Mutating a minibinder against a Pseudomonas spike base protein

The target is a spike base protein of the RCAP_Rcc01079 family, from Pseudomonas.

Target sequence: MSRTSDSPASSAYAVTPSDTTVLSPLPRSLYVGVAGNVAIVPEDGTASVVFVAVAAGQILPIRAKKVMSTGTTASSIVAMY

Starting binder sequence: SNYYNINILFGAEVNDGNDEIEVFKKKGKYYIDLLQGGGMQRAELKTKKAAIKEMKQLMKDQSKEMRKAIKKAIKAVKKQ

This is the structural model for those sequences.
Amino acid sequence: MSRTSDSPASSAYAVTPSDTTVLSPLPRSLYVGVAGNVAIVPEDGTASVVFVAVAAGQILPIRAKKVMSTGTTASSIVAMY
Amino acid sequence: SNYYNINILFGAEVNDGNDEIEVFKKKGKYYIDLLQGGGMQRAELKTKKAAIKEMKQLMKDQSKEMRKAIKKAIKAVKKQ
């Protein structure tokens, strides 16, 4: 199966919410294992954006360079790339 | 001139992989690498105090084993 911009992620890593750390490799999406709010900074942004009331098991299809500690109440977050 | 003052690596075996924290100083700045699975989270901080604060924040969503490793890293940085 060839890898394209539309193909599923092939790799993943656990994410610890942090106001300062930058994710690498840059994920194409985030898995949220425990429900709550997820505050992220998008790849091209400087300000955080909060996804409110994200359900357990939900996938957020956003290229986030940070998952913020401030504003994030969800947990068990996994970056997929 | 020497641009490395600290290079500290602590790890924990979590589930079926290895998680690690590395703390190092380069050109007067502190770097924290949190390695989990095939990825990494890097912080760049200007002071020892900021680096210690960040490590305490990073412990919040960690396994018991990894929290223990981060506490060791904090102690080691405080001694530098």

Every structure here, and every gain, loss or lack of change in binding, is a computational estimate rather than a measurement.

Mutant 1. Binder Q41, in strand 4, lies against target V15, T16, T21 and L23, and hydrogen-bonds to T21 and the backbone of T16. Could Q41L give the binder a tighter predicted hold on the target? Prediction: No, a far looser hold. The complex can no longer be modelled with confidence. Leucine might suit the nonpolar V15 and L23, but its side chain cannot hydrogen-bond, so it probably leaves the polar groups of this patch without a partner.

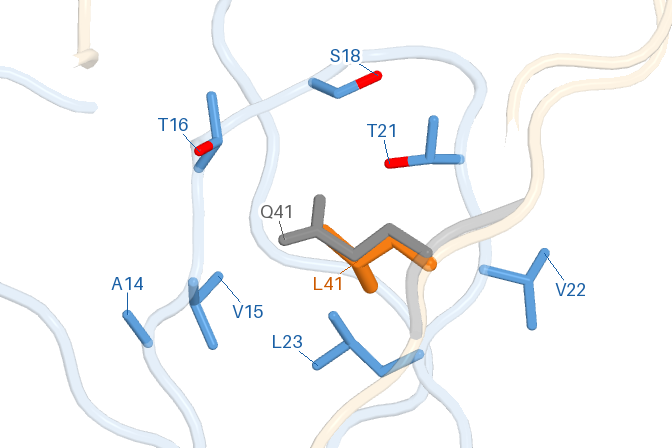
Q41L overlaid on the earlier pose near target V15, T16, T21 and L23, with the old side chain gray, the new one orange and target residues blue. Each close-up shows one of several predicted models, with close polar atoms joined by dashes; some don't hold up in repeat predictions, and the text doesn't count them.

Mutant 2. What does Q41Y, which replaces the same glutamine bonded to target T16 and T21, do to the binder's predicted affinity? Prediction: Lowers it sharply. Again, no reliable binding arrangement emerges. Tyrosine can hydrogen-bond, but its hydroxyl sits at the end of a large, rigid ring. Together with the leucine result, this suggests that the site needs a slim side chain with polar atoms at just the right distance.

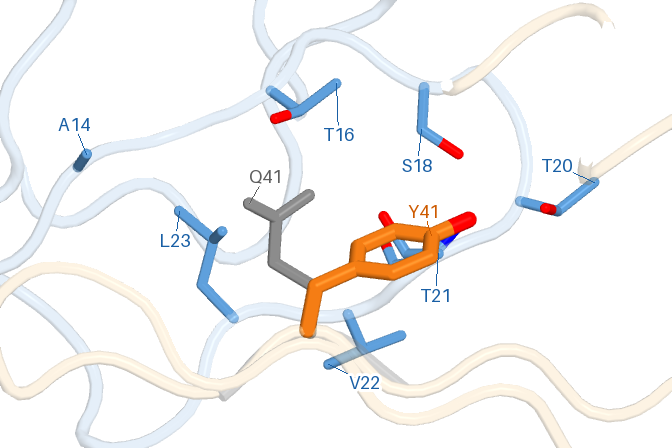
Q41Y overlaid on the earlier pose near target T16, T21 and L23.

Mutant 3. Binder E54, in helix 1, hydrogen-bonds to target loop residues S18 and T20 and rests against T20. Is E54N likely to be harmful to binding? Prediction: Yes, likely very harmful. The binder's placement becomes uncertain. Serine and threonine hydroxyls are good hydrogen-bond donors to a carboxylate. Asparagine is both shorter than glutamate and uncharged, and either difference could weaken its grip on this loop.

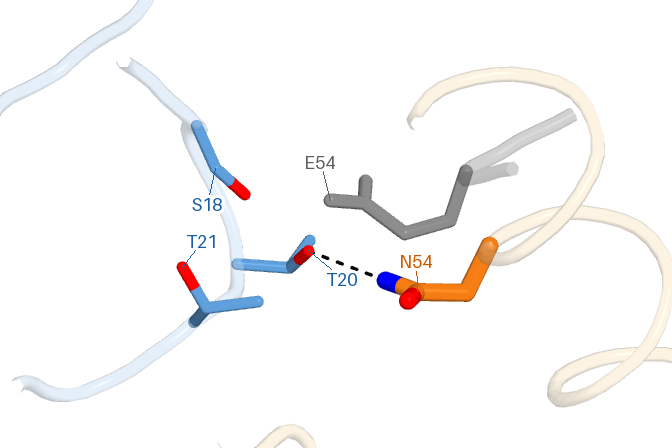
E54N beside target S18, T20 and T21.

Mutant 4. In binder strand 4, G39 grazes target Y13, S24 and P25, Q41 bonds to target T16 and T21, and R42 pairs backbone to backbone with target V22. Would G39S + Q41S + R42L be expected to disrupt binding? Prediction: Yes, binding is severely disrupted. No dependable interface is available to inspect. Serine is probably too short to do glutamine's job, which would fit the other results at position 41, but the three mutations cannot be judged separately.

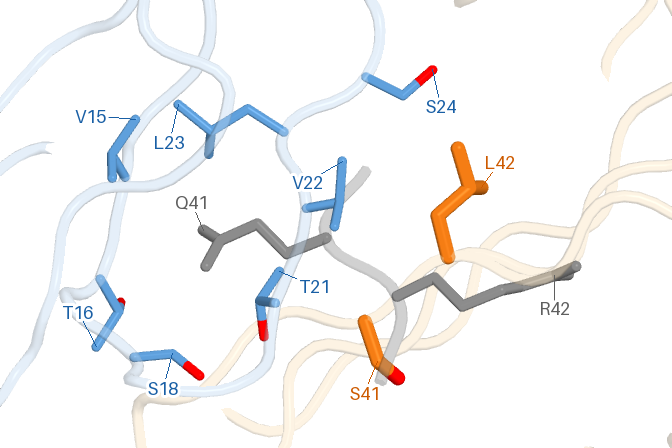
Q41S and R42L near target T16, T21, V22 and L23.

Mutant 5. Binder L45, further along strand 4, only brushes target T20. Is the L45A variant a stronger binder in the model? Prediction: No, it's a much weaker binder. It finds no convincing position on the target. So light a contact hardly explains so large a loss. The leucine may also support the binder's own fold near T20, a role that alanine could be too small to fill.

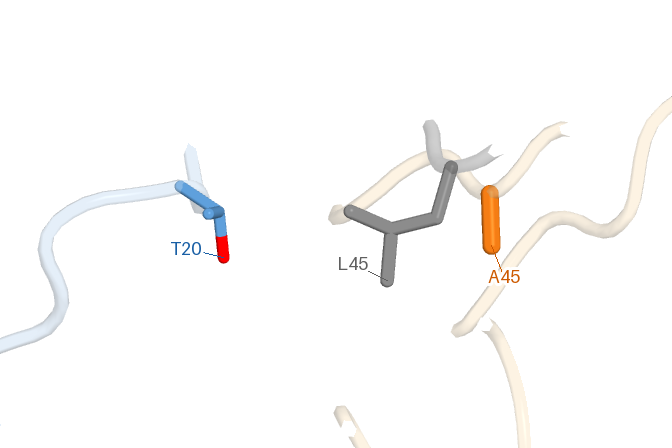
L45A beside target T20.

Mutant 6. Binder Q36, in strand 3, lies against target A14 and hydrogen-bonds to its backbone and to T16. Binder R42 pairs with the backbone of target V22, and binder E54 bonds to target S18 and T20. Could Q36L + R42G + E54A tighten the predicted hold? Prediction: No, a far looser hold. The modelled complex is too uncertain to yield contacts. Two hydrogen-bonding side chains are gone, and glycine tends to destabilize strands. Losing E54 is a plausible cause given mutant 3, though it is not isolated here.

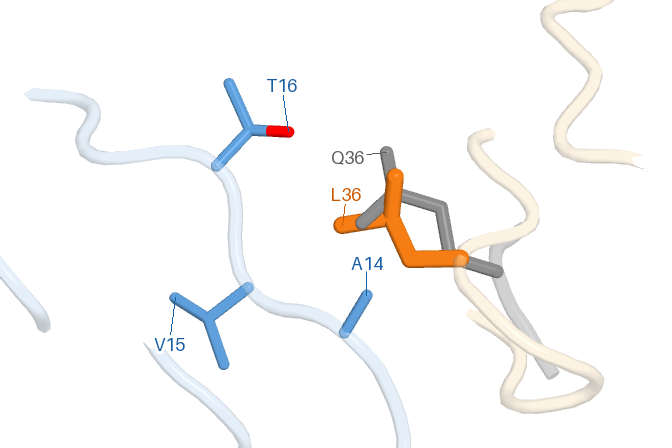
Q36L overlaid on the earlier pose near target A14, V15 and T16.

Mutant 7. Binder L34, in strand 3, rests on target T16. Binder G39 skims target Y13, S24 and P25, while binder Q57, in helix 1, just reaches target S69. What does L34T + G39I + Q57H do to predicted affinity? Prediction: Lowers it greatly. No trustworthy pose results. Threonine offers less nonpolar surface than leucine, and isoleucine may crowd a spot where glycine needed no room, but any of the three mutations could contribute.

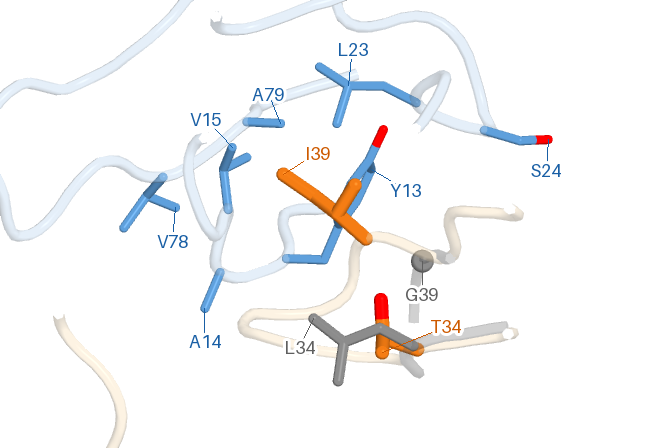
G39I and L34T overlaid on the earlier pose near target Y13, A14, V15 and S24.

Mutant 8. Binder L58, in helix 1, sits against target T16. Is L58A likely to be harmful to binding? Prediction: Yes, likely very harmful. The binder no longer docks with confidence. Threonine has a methyl group as well as a hydroxyl, so it can make useful contact with a leucine. Alanine suits a helix but probably leaves a gap over T16.

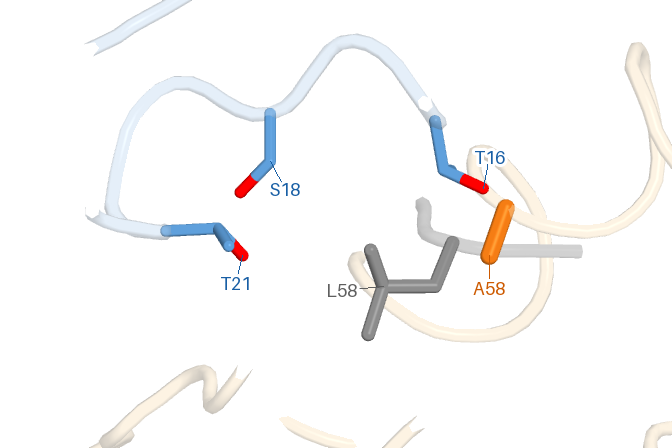
L58A near target T16, S18 and T21.

Mutant 9. Binder Y4 lies in a loop near the N-terminus and has no lasting contact with the target. Would Y4H be expected to disrupt binding? Prediction: No, it enhances binding. Y4H is carried forward, and this mutant replaces the starting design as the running best. H4 also stays clear of the target, but the backbone of binder G38 gains hydrogen bonds to the backbone of target A12 and to target Y81. The effect is presumably indirect, perhaps a small shift in how the binder's strands sit.

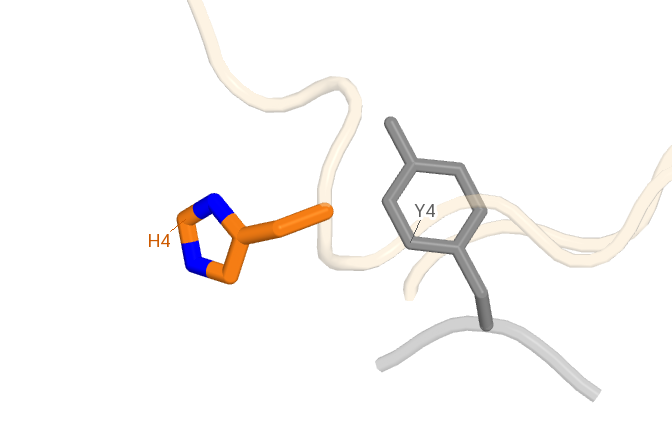
Y4H, with the old binder overlaid on the new pose and no target residue near enough to draw.

Mutant 10. In the running best, binder Q36 hydrogen-bonds to target A14 and T16, binder G39 lightly touches target Y13, S24 and P25, and binder L58 lies against target T16 and T21. Is the Q36M + G39D + L58Q variant a stronger binder in the model? Prediction: No, it's a far weaker binder. Its position on the target is unresolved. A polar glutamine may cover the threonines less well than leucine, and aspartate adds bulk and charge close to the target. Neither explanation is tested alone.

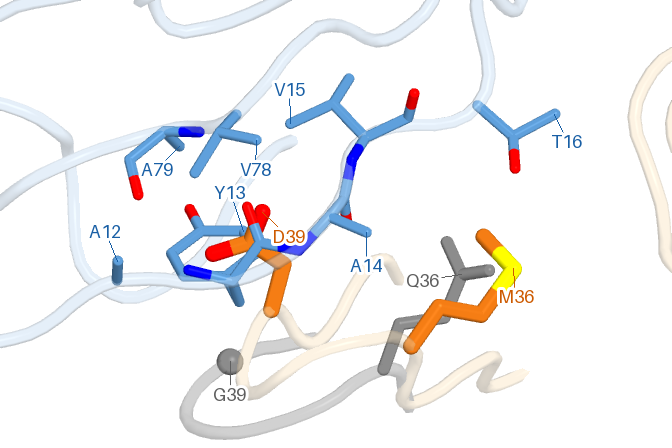
Q36M and G39D overlaid on the earlier pose near target Y13, A14 and T16.

Mutant 11. Binder E54 still hydrogen-bonds to target S18 and T20. Could E54D give the binder a tighter predicted hold? Prediction: No, a looser hold. D54 keeps the bond and the packing with T20 but loses S18, and binder G38 loses its bonds to target A12 and Y81. Aspartate retains the charge but is one carbon shorter, so reach appears to matter. The loss is milder than asparagine's in the starting design, which suggests that the carboxylate matters too.

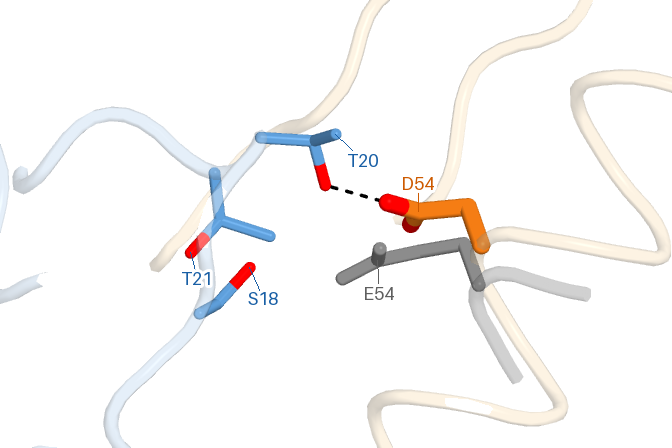
E54D beside target S18, T20 and T21.

Mutant 12. Binder Q57, in helix 1, makes no consistent target contact in the running best. What does Q57V do to predicted affinity? Prediction: Raises it. Q57V joins Y4H in the running best. V57 lightly touches target T16, P17, S18 and S69, while binder Q41 stops packing against T16. A compact nonpolar side chain may settle beside the proline-containing loop more readily than a flexible glutamine, although such faint contacts make this explanation tentative.

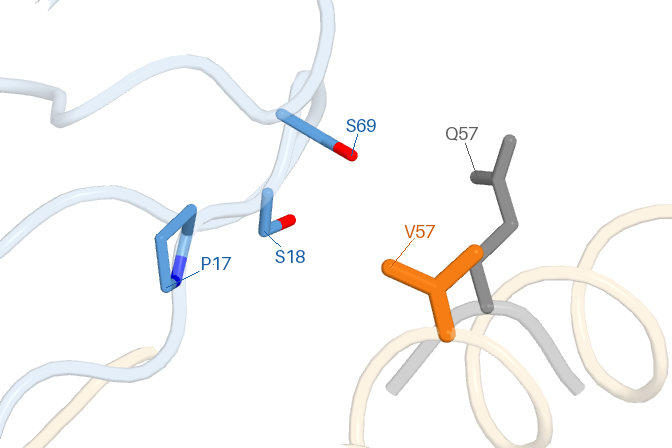
Q57V near target P17, S18 and S69.

Mutant 13. Binder K60, in the loop after helix 1, makes only glancing contact with target T16. Is K60G likely to be harmful to binding? Prediction: No, likely neutral. The running best is unchanged. G60 still grazes T16, and binder D61 gains a hydrogen bond to the backbone of target S76. The lysine side chain seems dispensable, and the added bond brings no evident net benefit.

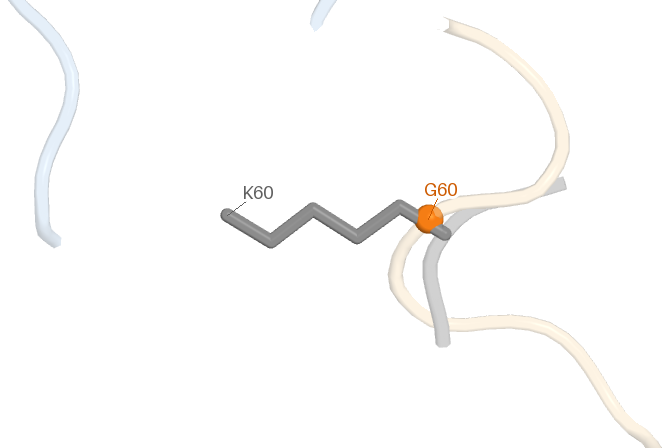
K60G, with no target residue near enough to draw.

Mutant 14. Binder Q36 lies against target A14, bonds to its backbone through both main chain and side chain, and also bonds to target T16. Would Q36I be expected to disrupt binding? Prediction: No, binding looks undisturbed. The mutation is not kept. I36 still rests on A14, but the hydrogen bonds at this position disappear, as do those from binder G38 to target A12 and Y81. Isoleucine favors strands and suits alanine's methyl group, which may compensate. This cautions against blaming position 36 for mutants 6 and 10, or explaining mutants 9 and 11 by the G38 bonds alone.

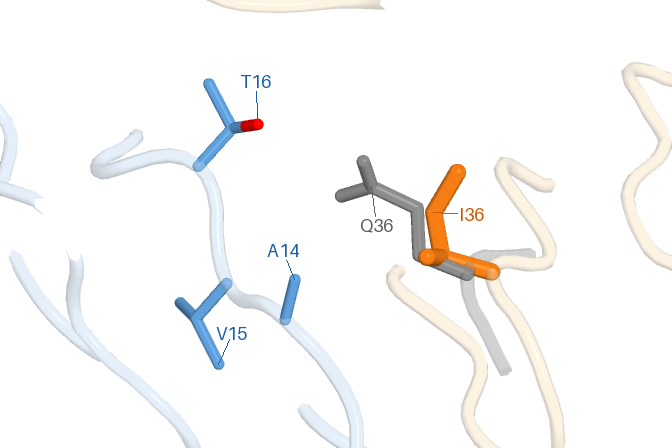
Q36I beside target A14, V15 and T16.

Mutant 15. Binder V23 and K25, in strand 2, and binder M55, in helix 1, have no persistent target contacts. Is the V23A + K25R + M55L variant a stronger binder in the model? Prediction: Yes, stronger. All three mutations enter the running best. None of the new residues steadily touches the target, and binder G38 loses its backbone bond with target A12, so the contacts do not explain the gain. The binder's own fold may benefit, but no single mutation can be credited.

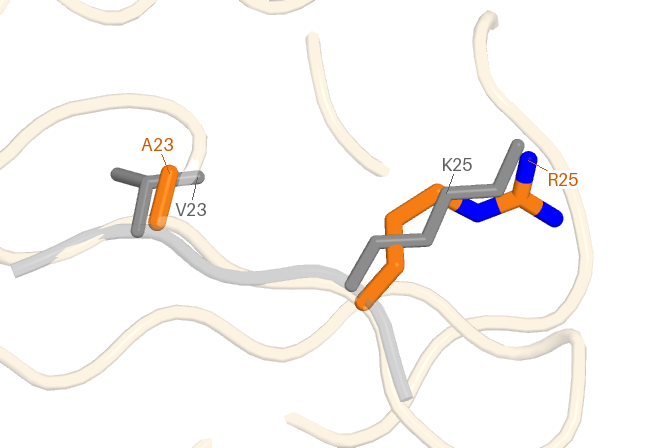
V23A and K25R, with no target residue near enough to draw.

Mutant 16. Binder I6, in the N-terminal loop, does not regularly touch the target. Could I6V give the binder a tighter predicted hold? Prediction: No, the hold stays similar. The running best keeps I6. V6 likewise stays off the target, and removing a single carbon from a branched nonpolar side chain here probably changes little.

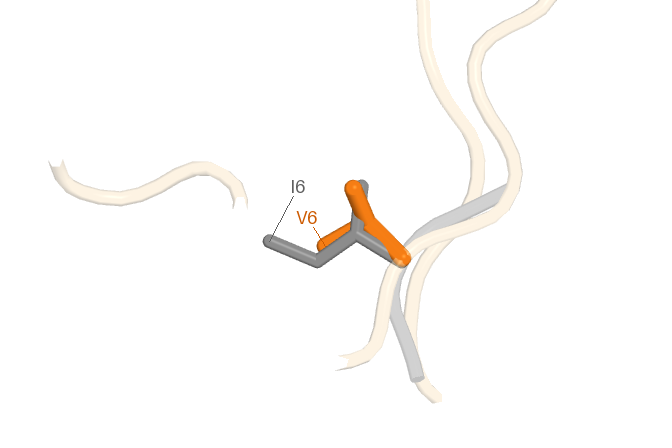
I6V, with no target residue near enough to draw.

The best design overall is mutant 15, which carries Y4H + V23A + K25R + M55L + Q57V. Its interface is modelled with confidence, and it is predicted to bind far better than the starting design.

Final binder sequence: SNYHNINILFGAEVNDGNDEIEAFRKKGKYYIDLLQGGGMQRAELKTKKAAIKELKVLMKDQSKEMRKAIKKAIKAVKKQ

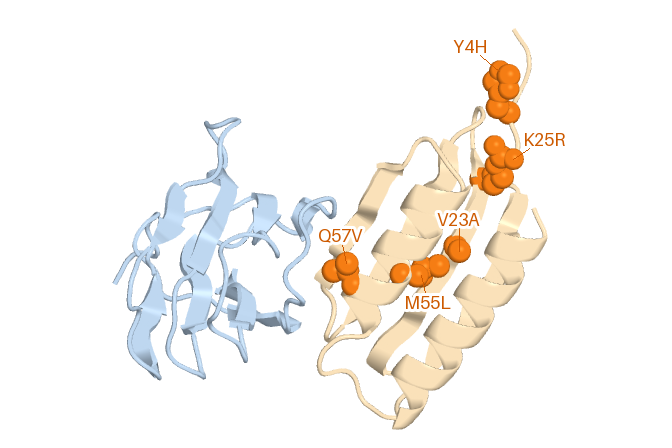
The whole final complex, with the target pale blue, the binder pale orange and side chains that differ from the start shown as orange spheres.

The predictions favor a binder that pairs a strand with target V22 to S24 and grips the neighboring loop, rich in serine and threonine, from V15 to T21. Binder M40 and R42 supply the backbone pairing, with target S24 and V22 respectively. Position 41 favors glutamine, which bonds to target T21 and the T16 backbone while lying against V15, T21 and L23. Position 54 favors glutamate, whose length and carboxylate suit target S18 and T20. Binder Q62 adds a hydrogen bond to target T16, though it is never varied.

Around these polar contacts, the predictions favor nonpolar cover for the target's threonines: binder L58 on T16 and T21, L45 on T20, and A43 on T20 and T21. Valine is preferred to glutamine at binder position 57, beside the same loop. Position 36, over target A14, accepts glutamine or isoleucine, and position 60 tolerates glycine.

The changes to avoid, by these predictions, are leucine or tyrosine at binder position 41, a shorter side chain at 54, and alanine at 45 or 58. Keeping G39 is prudent, although its replacements fare badly only in combinations and are never tried alone. With the central contacts preserved, positions away from the interface are worth varying, since two of the three predicted gains arise there.